The target is the regulatory protein MunI from Capnocytophaga, possibly just one domain of it, with the sequence: MNYLTKIKKIRLEKKISQEDIAFQLGISQSAYAKIETGKQKLSAEQLIKISKILSIDLKELSDSSS

The starting antibody Fv, its heavy (H:) and light (L:) chains each numbered sequentially, is: VH: QVQLKESGPGLVAPSQSLSITCTVSGFSLTSYQVHWVRQPPGKGLEWLGVIYTKGRTAYNSALMSRLSINRDNSKSQVFLKLNSLQTDDTAIYYCARPLSEEIDALAYWGQGTLVTVSA VL: DIQMTQSPASLSASVGETVTITCRASENINDNLAWYQHKQGKSPQLLVYNADELEEGVPSRFSGSGSGTQFSLKINSLQPEDFGSYYCQHVLSIVWTFGGGTKLEIK

The predicted pose of the binder on its target:
Amino acid sequence: MNYLTKIKKIRLEKKISQEDIAFQLGISQSAYAKIETGKQKLSAEQLIKISKILSIDLKELSDSSS
Amino acid sequence: QVQLKESGPGLVAPSQSLSITCTVSGFSLTSYQVHWVRQPPGKGLEWLGVIYTKGRTAYNSALMSRLSINRDNSKSQVFLKLNSLQTDDTAIYYCARPLSEEIDALAYWGQGTLVTVSA
Amino acid sequence: DIQMTQSPASLSASVGETVTITCRASENINDNLAWYQHKQGKSPQLLVYNADELEEGVPSRFSGSGSGTQFSLKINSLQPEDFGSYYCQHVLSIVWTFGGGTKLEIK
């Protein structure tokens, strides 16, 4: 399971919409949707922000990277 | 069928406030954002702001001190308010909806309503 | 805010010609760009989203291209109904911006 799939799974488990997380990142919902599917690259800064929003340990994401 | 329709005052005096209502059908305001766009005569399109599915808003930076967007989900209505009107606020005002929940490009538009700001 | 610089501001061309309209973003917007057609007396119409994806019902003579900061809308074999104004718009951030527009006049 790649780290984008883990991010999506955890977001859905916490019932957080793409719109909500996109707003906290300062980007549009469509830009975030493309990040989650890998169509747009995720920056290191964005990954850190997502981990805080979803309460994810970054070490767990890197250990199971695709 | 997705539809949006703007209803506004037509003519408003300077220094007063503009209120425009966007009535929507064929979708829920809790499922899709609604955007506001205007076009002054002889000029281009200008994005004004958005109300998100949970009621958060974002505004054009140049107008944010005068602009507010609210809604009534049970009436399927979105409201635009612009305070301290100037003559250059004369424009056709549109409300619009994104293509889908994942594609923000504005695919559905109201017919627009002309607002003239004149003494 | 991200600024969108659109050129040319106006353009005259004959039916059957091919035209290209360009749009530049002040910073990288990836492919988060849309193109609209706006004819006088009508509502804007979405033509292209995600820089190069054609909206349903839009003729295939329209095509978008580009990524990053430079984008183009190409109209092959102009038809009389293509007369009007064209706008690009970024949809990357929370605050959106349109380009200044291109008025296309058919000779």

Every structure here is a model, and every verdict on binding is a prediction drawn from it rather than a measurement.

The first round makes the replacement L:N30Y in CDR-L1, where the asparagine rests against the target's Q40. The predicted verdict is stabilizing, and the variant becomes the template, the design on which further replacements are made. The tyrosine has the same partner, so the gain probably comes from laying a broader surface against the glutamine.

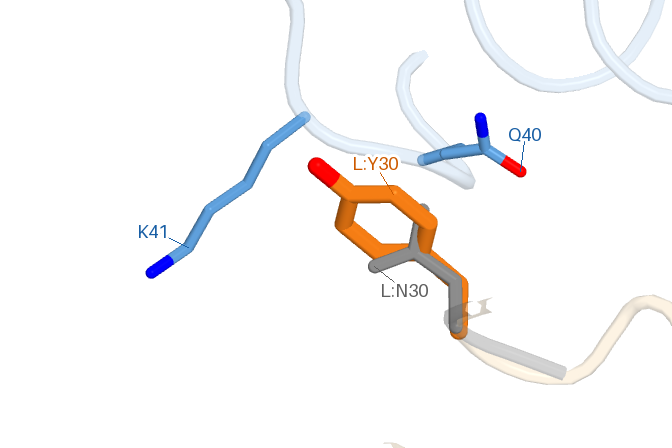
L:N30Y beside Q40 and K41, with the old side chain gray, the new one orange and target residues blue. Dashes in these pictures mark polar contacts in a single prediction; only those that persist from model to model count as bonds in the text.

Next comes H:T53S + H:D104A + L:S93R. H:T53 hydrogen-bonds to and leans on target E19, L:S93 grazes G26 through S28, and H:D104, in CDR-H3, hydrogen-bonds along S28, Q29 and S30. It would seem that these leave predicted affinity lower. The serine keeps the bonds to E19 but loses the packing, the arginine gains nothing, and the alanine merely brushes S30. Despite new backbone bonds from H:K54 and H:E102, losing the aspartate's network is the likeliest cost, though it is not isolated here.

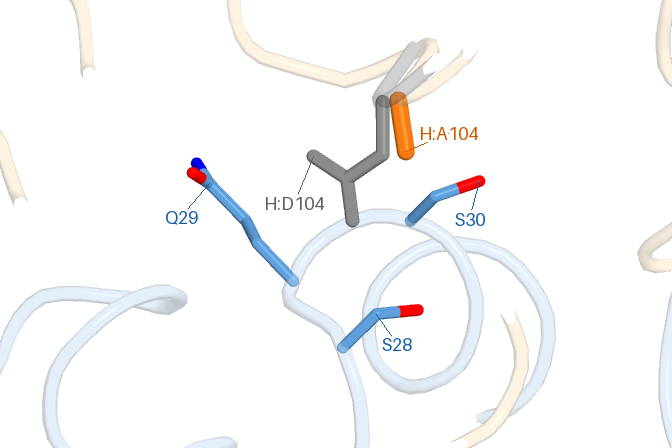
H:D104A with target S28, Q29 and S30.

In L:Y30F + L:N32Y + L:L92F, the outgoing residues respectively cover Q40, hydrogen-bond to K34 and Q40, and pair backbone to backbone with S28. Grafting these onto the template greatly loosens its predicted grip. The model finds no reliable placement for the antibody, so there are no contacts to read. The added rings may crowd a snug polar patch.

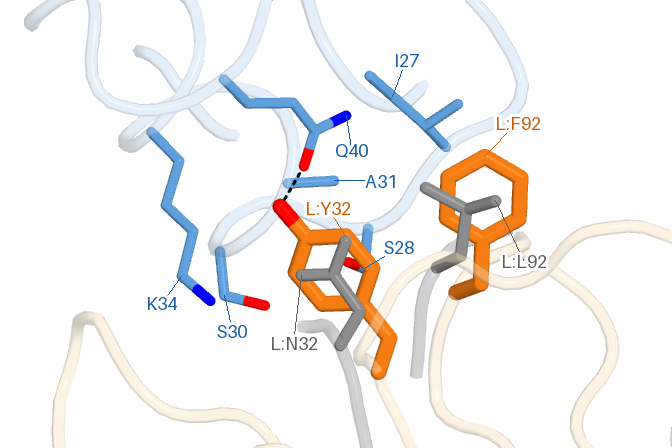
L:N32Y + L:L92F near target S28, K34 and Q40.

H:Y52L + H:S100G + L:N32D replaces a ring lying against E19 and F23, a serine skimming Q29, and the asparagine bonded to K34 and Q40. Against the template, the prediction is roughly equivalent, and the replacements are not kept. Leucine covers the same target residues, glycine makes no lasting contact, and aspartate forms a salt bridge with K34 while holding Q40. With the main partners preserved, small gains and losses may cancel.

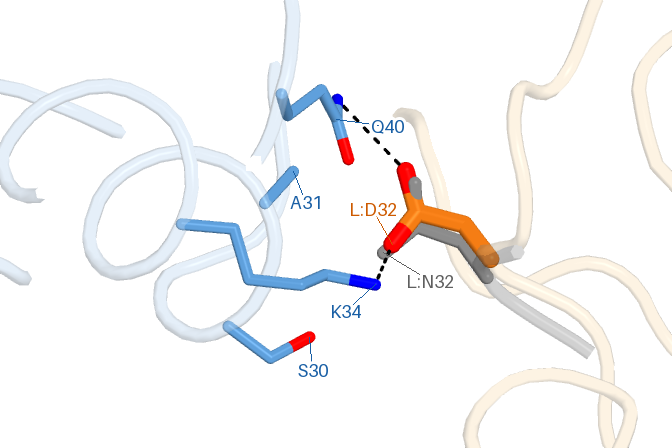
L:N32D near target K34 and Q40.

L:I94Y alters a CDR-L3 residue that nestles against F23, G26 and I27 and makes a main-chain hydrogen bond with G26. For this variant, modelled binding deteriorates. Tyrosine keeps its hold on G26 but loses F23 and I27, suggesting that a compact, branched side chain fits this hydrophobic patch better than a long flat one.

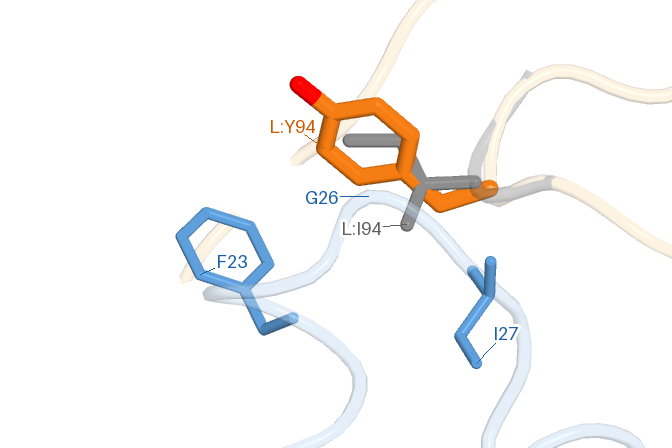
L:I94Y with target F23, G26 and I27.

H:D104F puts a phenyl ring where the carboxylate bonds to the side chains and backbone of the S28–S30 stretch. Predicted affinity is much worsened, and no convincing complex emerges. This stretch leads into a target helix, where exposed backbone NH groups typically welcome a negative charge. A ring cannot satisfy them and may simply be in the way.

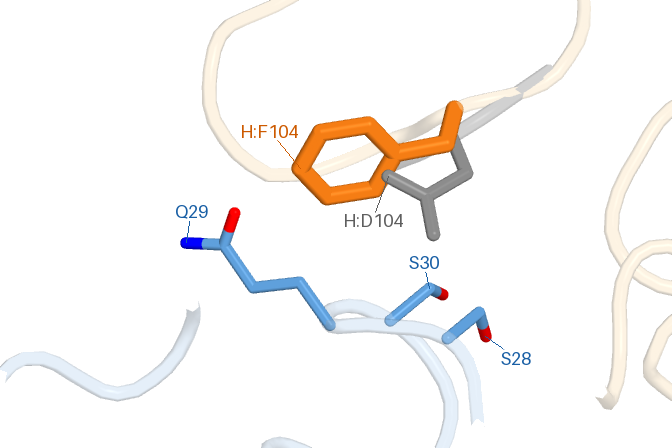
H:D104F with target S28, Q29 and S30.

Next door, H:I103L changes a residue that only brushes S30. The computed verdict is neutral, and the template stands. Leucine is just as marginal, so there is presumably little to gain or lose.

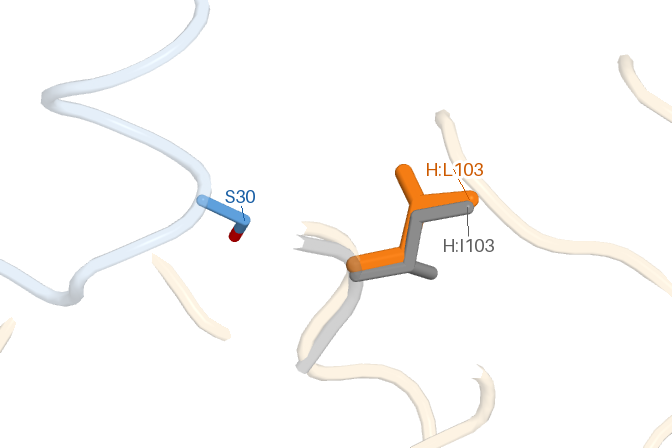
H:I103L beside target S30.

L:Y30T + L:N50W + L:I94N replaces the ring over Q40, a CDR-L2 hydrogen bond to K34, and the isoleucine against F23 and I27. These appear to leave predicted affinity far lower. The binding mode becomes too uncertain to interpret. Shrinking one contact, adding bulk beside the lysine and making a hydrophobic contact polar could each contribute.

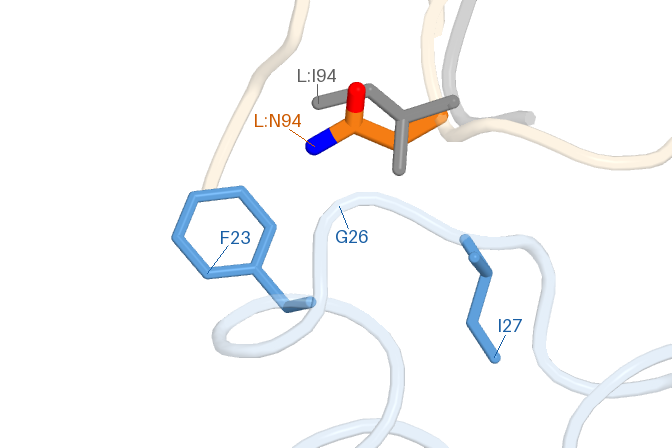
L:I94N with target F23, G26 and I27.

L:N32D now comes alone, again replacing the amide that bonds to K34 and Q40. On the template, it loosens the modelled grip. The aspartate gains the K34 salt bridge, touches A31 and keeps Q40, but H:D104 loses its bond to S28. With L:D31 already paired to K34, another carboxylate may add little while unsettling its neighbours. Its companions in the earlier round may have masked that cost.

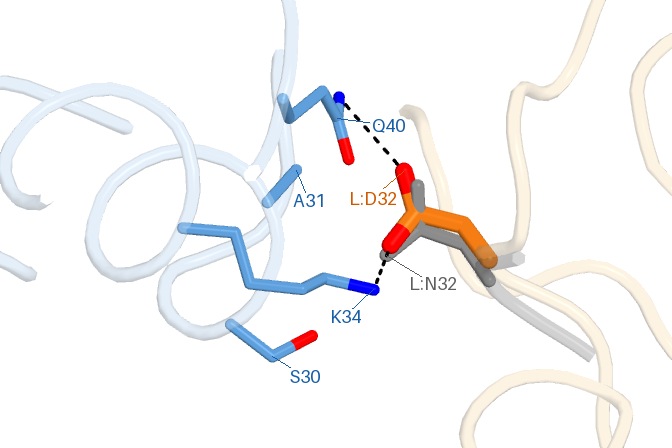
L:N32D with target A31, K34 and Q40.

H:Y52W + H:R56Y + L:L92I involves CDR-H2, where H:Y52 lies against E19 and F23 and H:R56 against F23, as well as the light-chain backbone link to S28. Relative to the template, the prediction is better, and this becomes the new template. Tryptophan extends its reach to A22 and S28, while tyrosine keeps F23 and hydrogen-bonds to D20. L:I92 preserves the backbone link, and H:K54 gains a backbone bond to E19 as H:Q33 loses its bond there. Fuller aromatic coverage of this helix is a plausible reason, but the credit belongs to the set.

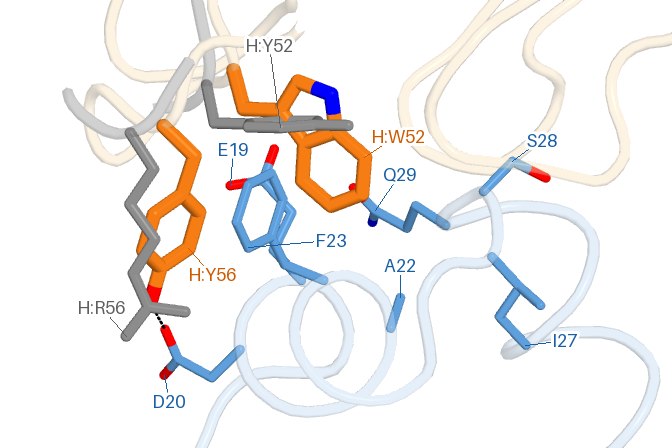
H:Y52W + H:R56Y with target E19, D20, A22, F23 and S28.

H:D104S shortens the residue now bonded to S28 and S30, including the S30 backbone. Binding probably deteriorates in this variant, according to the model. Serine retains only a bond to the S30 side chain, and H:W52 slips off S28, although H:Q33 regains E19. A hydroxyl apparently lacks the reach and charge to stand in for the carboxylate.

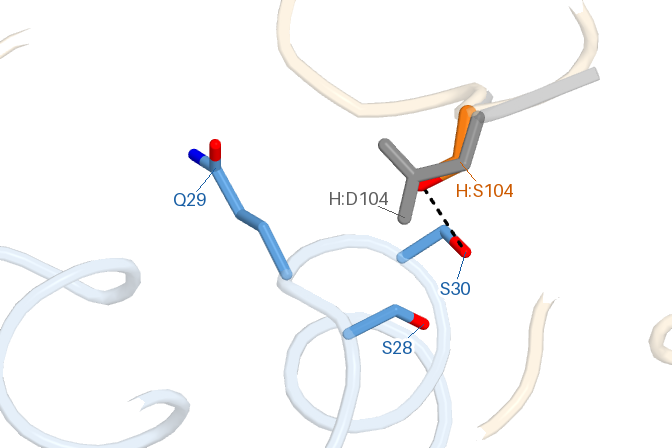
H:D104S with target S28, Q29 and S30.

H:I103V trims the isoleucine at the edge of S30. Predicted affinity is essentially maintained, and the valine is not adopted. It grazes S30 in the same way, consistent with a position indifferent to modest aliphatic changes.

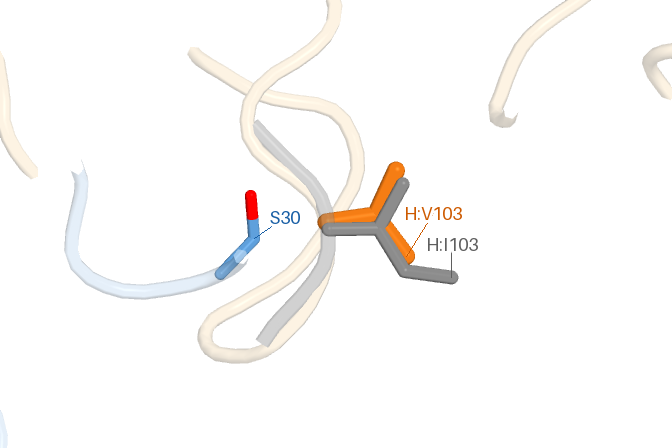
H:I103V beside target S30.

H:I103T + H:D104R + L:D31I replaces that marginal isoleucine, the aspartate bonded to S28 and S30, and the aspartate paired with K34. The modelled verdict is strongly destabilizing, with no dependable docking. A long cation should suit the start of a helix poorly, and isoleucine cannot form a salt bridge, but their shares cannot be separated.

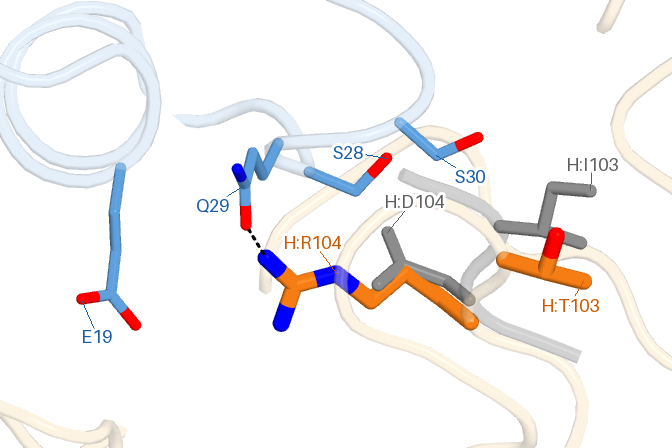
H:I103T + H:D104R near target S28, Q29 and S30.

In H:K54R + L:Y30L + L:S93I, the lysine starts out salt-bridged to D20 and backbone-bonded to E19, the tyrosine covers Q40, and the serine skims G26 through S28. Predicted affinity would seem to end up far lower. Yet arginine keeps both polar links, shifting its packing from D20 to E19, leucine still meets Q40, and isoleucine stays peripheral. The contacts do not explain so large a drop.

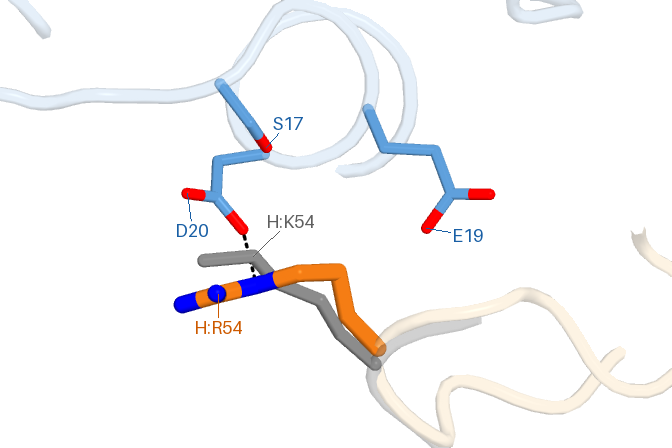
H:K54R with target S17, E19 and D20.

H:Y56R + H:D104N + L:Y30N returns the tyrosines at D20/F23 and at Q40 to their starting identities and neutralizes the aspartate at S28 and S30. Grafting these in sharply weakens the expected grip. Arginine salt-bridges D20 and stays against F23, and L:N30 still meets Q40. H:N104 bonds to S30 and the Q29 backbone but not S28, which H:W52 also leaves, and H:K54 loses its bond to E19. Undoing the first round's gain probably contributes, and the missing charge may add to it.

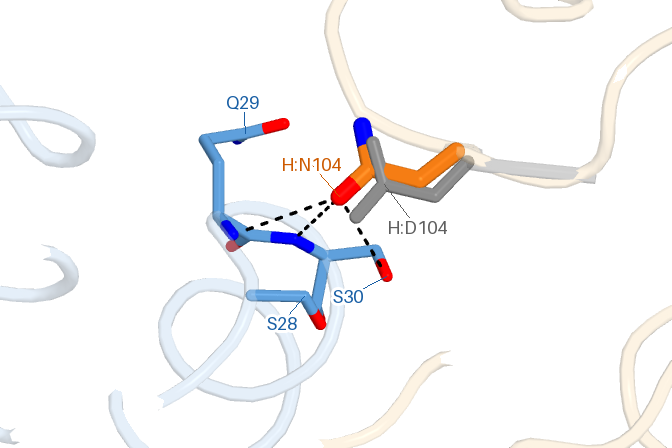
H:D104N with target S28, Q29 and S30.

H:W52R replaces the indole spanning E19, A22, F23 and S28. Compared with the template, the prediction is much worse. Arginine reaches only E19 and F23, with no salt bridge to the glutamate, and H:Y56 loses both D20 and F23. The indole seems both to cover the target and to hold its neighbour in place, which a flexible, charged chain does poorly.

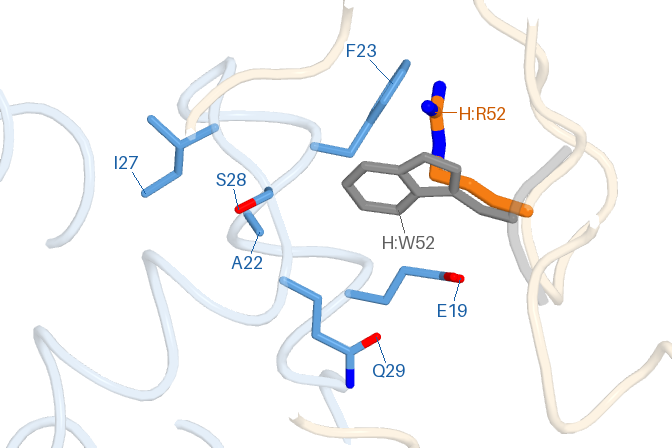
H:W52R with target E19, A22, F23 and S28.

L:Y30R + L:D31I + L:I92M changes the ring on Q40, the salt bridge to K34 and the residue whose backbone meets S28. Modelled binding deteriorates greatly for this variant. Arginine stays against Q40 and adds a bond to the K41 backbone, methionine keeps the S28 link, and isoleucine merely lies against K34. Removing an acid and adding a base beside these lysines is a likely liability.

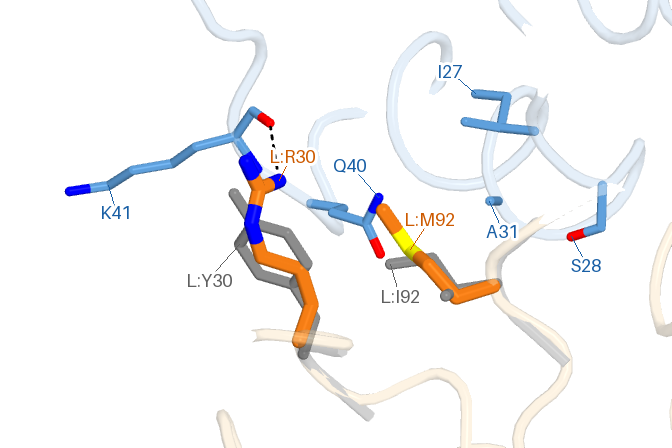
L:Y30R + L:I92M near target S28, Q40 and K41.

H:E102Q removes the charge from a residue in only glancing contact with Q18 and S30. Predicted affinity is about maintained, so the template stays. Glutamine brushes Q29 and S30 instead, suggesting that this charge does little at the interface.

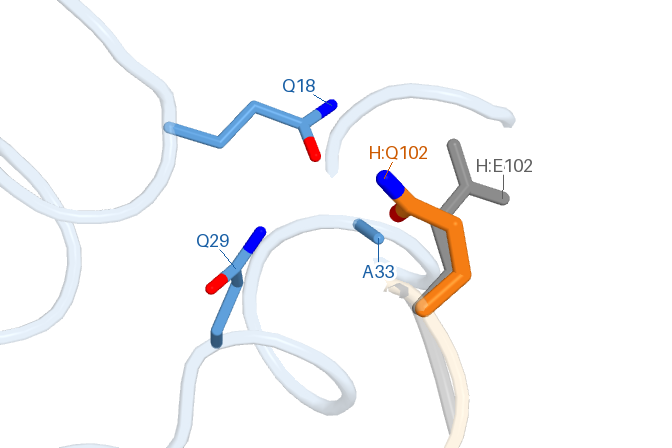
H:E102Q near target Q18 and Q29.

The best design overall carries L:N30Y and H:Y52W + H:R56Y + L:L92I. It is predicted to bind far better than the start, with moderate confidence in the modelled interface. Its sequence is: VH: QVQLKESGPGLVAPSQSLSITCTVSGFSLTSYQVHWVRQPPGKGLEWLGVIWTKGYTAYNSALMSRLSINRDNSKSQVFLKLNSLQTDDTAIYYCARPLSEEIDALAYWGQGTLVTVSA VL: DIQMTQSPASLSASVGETVTITCRASENIYDNLAWYQHKQGKSPQLLVYNADELEEGVPSRFSGSGSGTQFSLKINSLQPEDFGSYYCQHVISIVWTFGGGTKLEIK

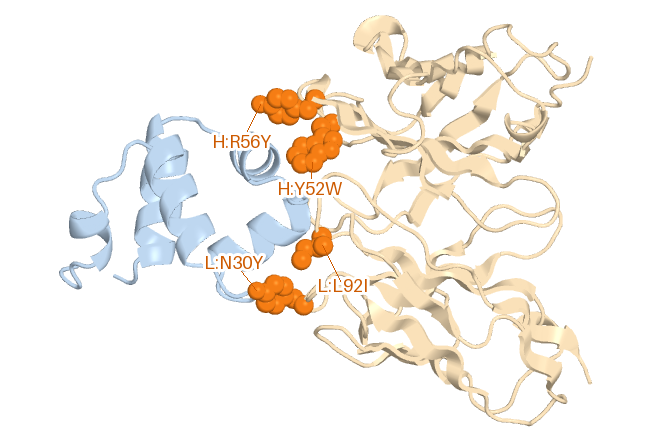
The final complex, target pale blue and antibody pale orange, with side chains that differ from the start as orange spheres.

For this target, the predictions favor hydrophobic cover around F23: tryptophan at H:52, supported by tyrosine at H:56, and a branched isoleucine at L:94. H:T53 and H:K54 supply polar partners for the neighbouring E19 and D20. At S28–S30 they favor aspartate at H:104, since every variant lacking it is predicted to bind less well, while L:91 and L:92 hold S28 through their backbones. Around K34 and Q40, the preferred arrangement is tyrosine at L:30, an acid at L:31 and neutral amides at L:32 and L:50.

They argue against arginine at H:52, tyrosine at L:94 and an extra acid at L:32, and, less directly, against added bulk or positive charge near K34. H:102 and H:103 tolerate conservative replacements but gain nothing from them. The favored designs broaden the packing while leaving the existing polar anchors intact.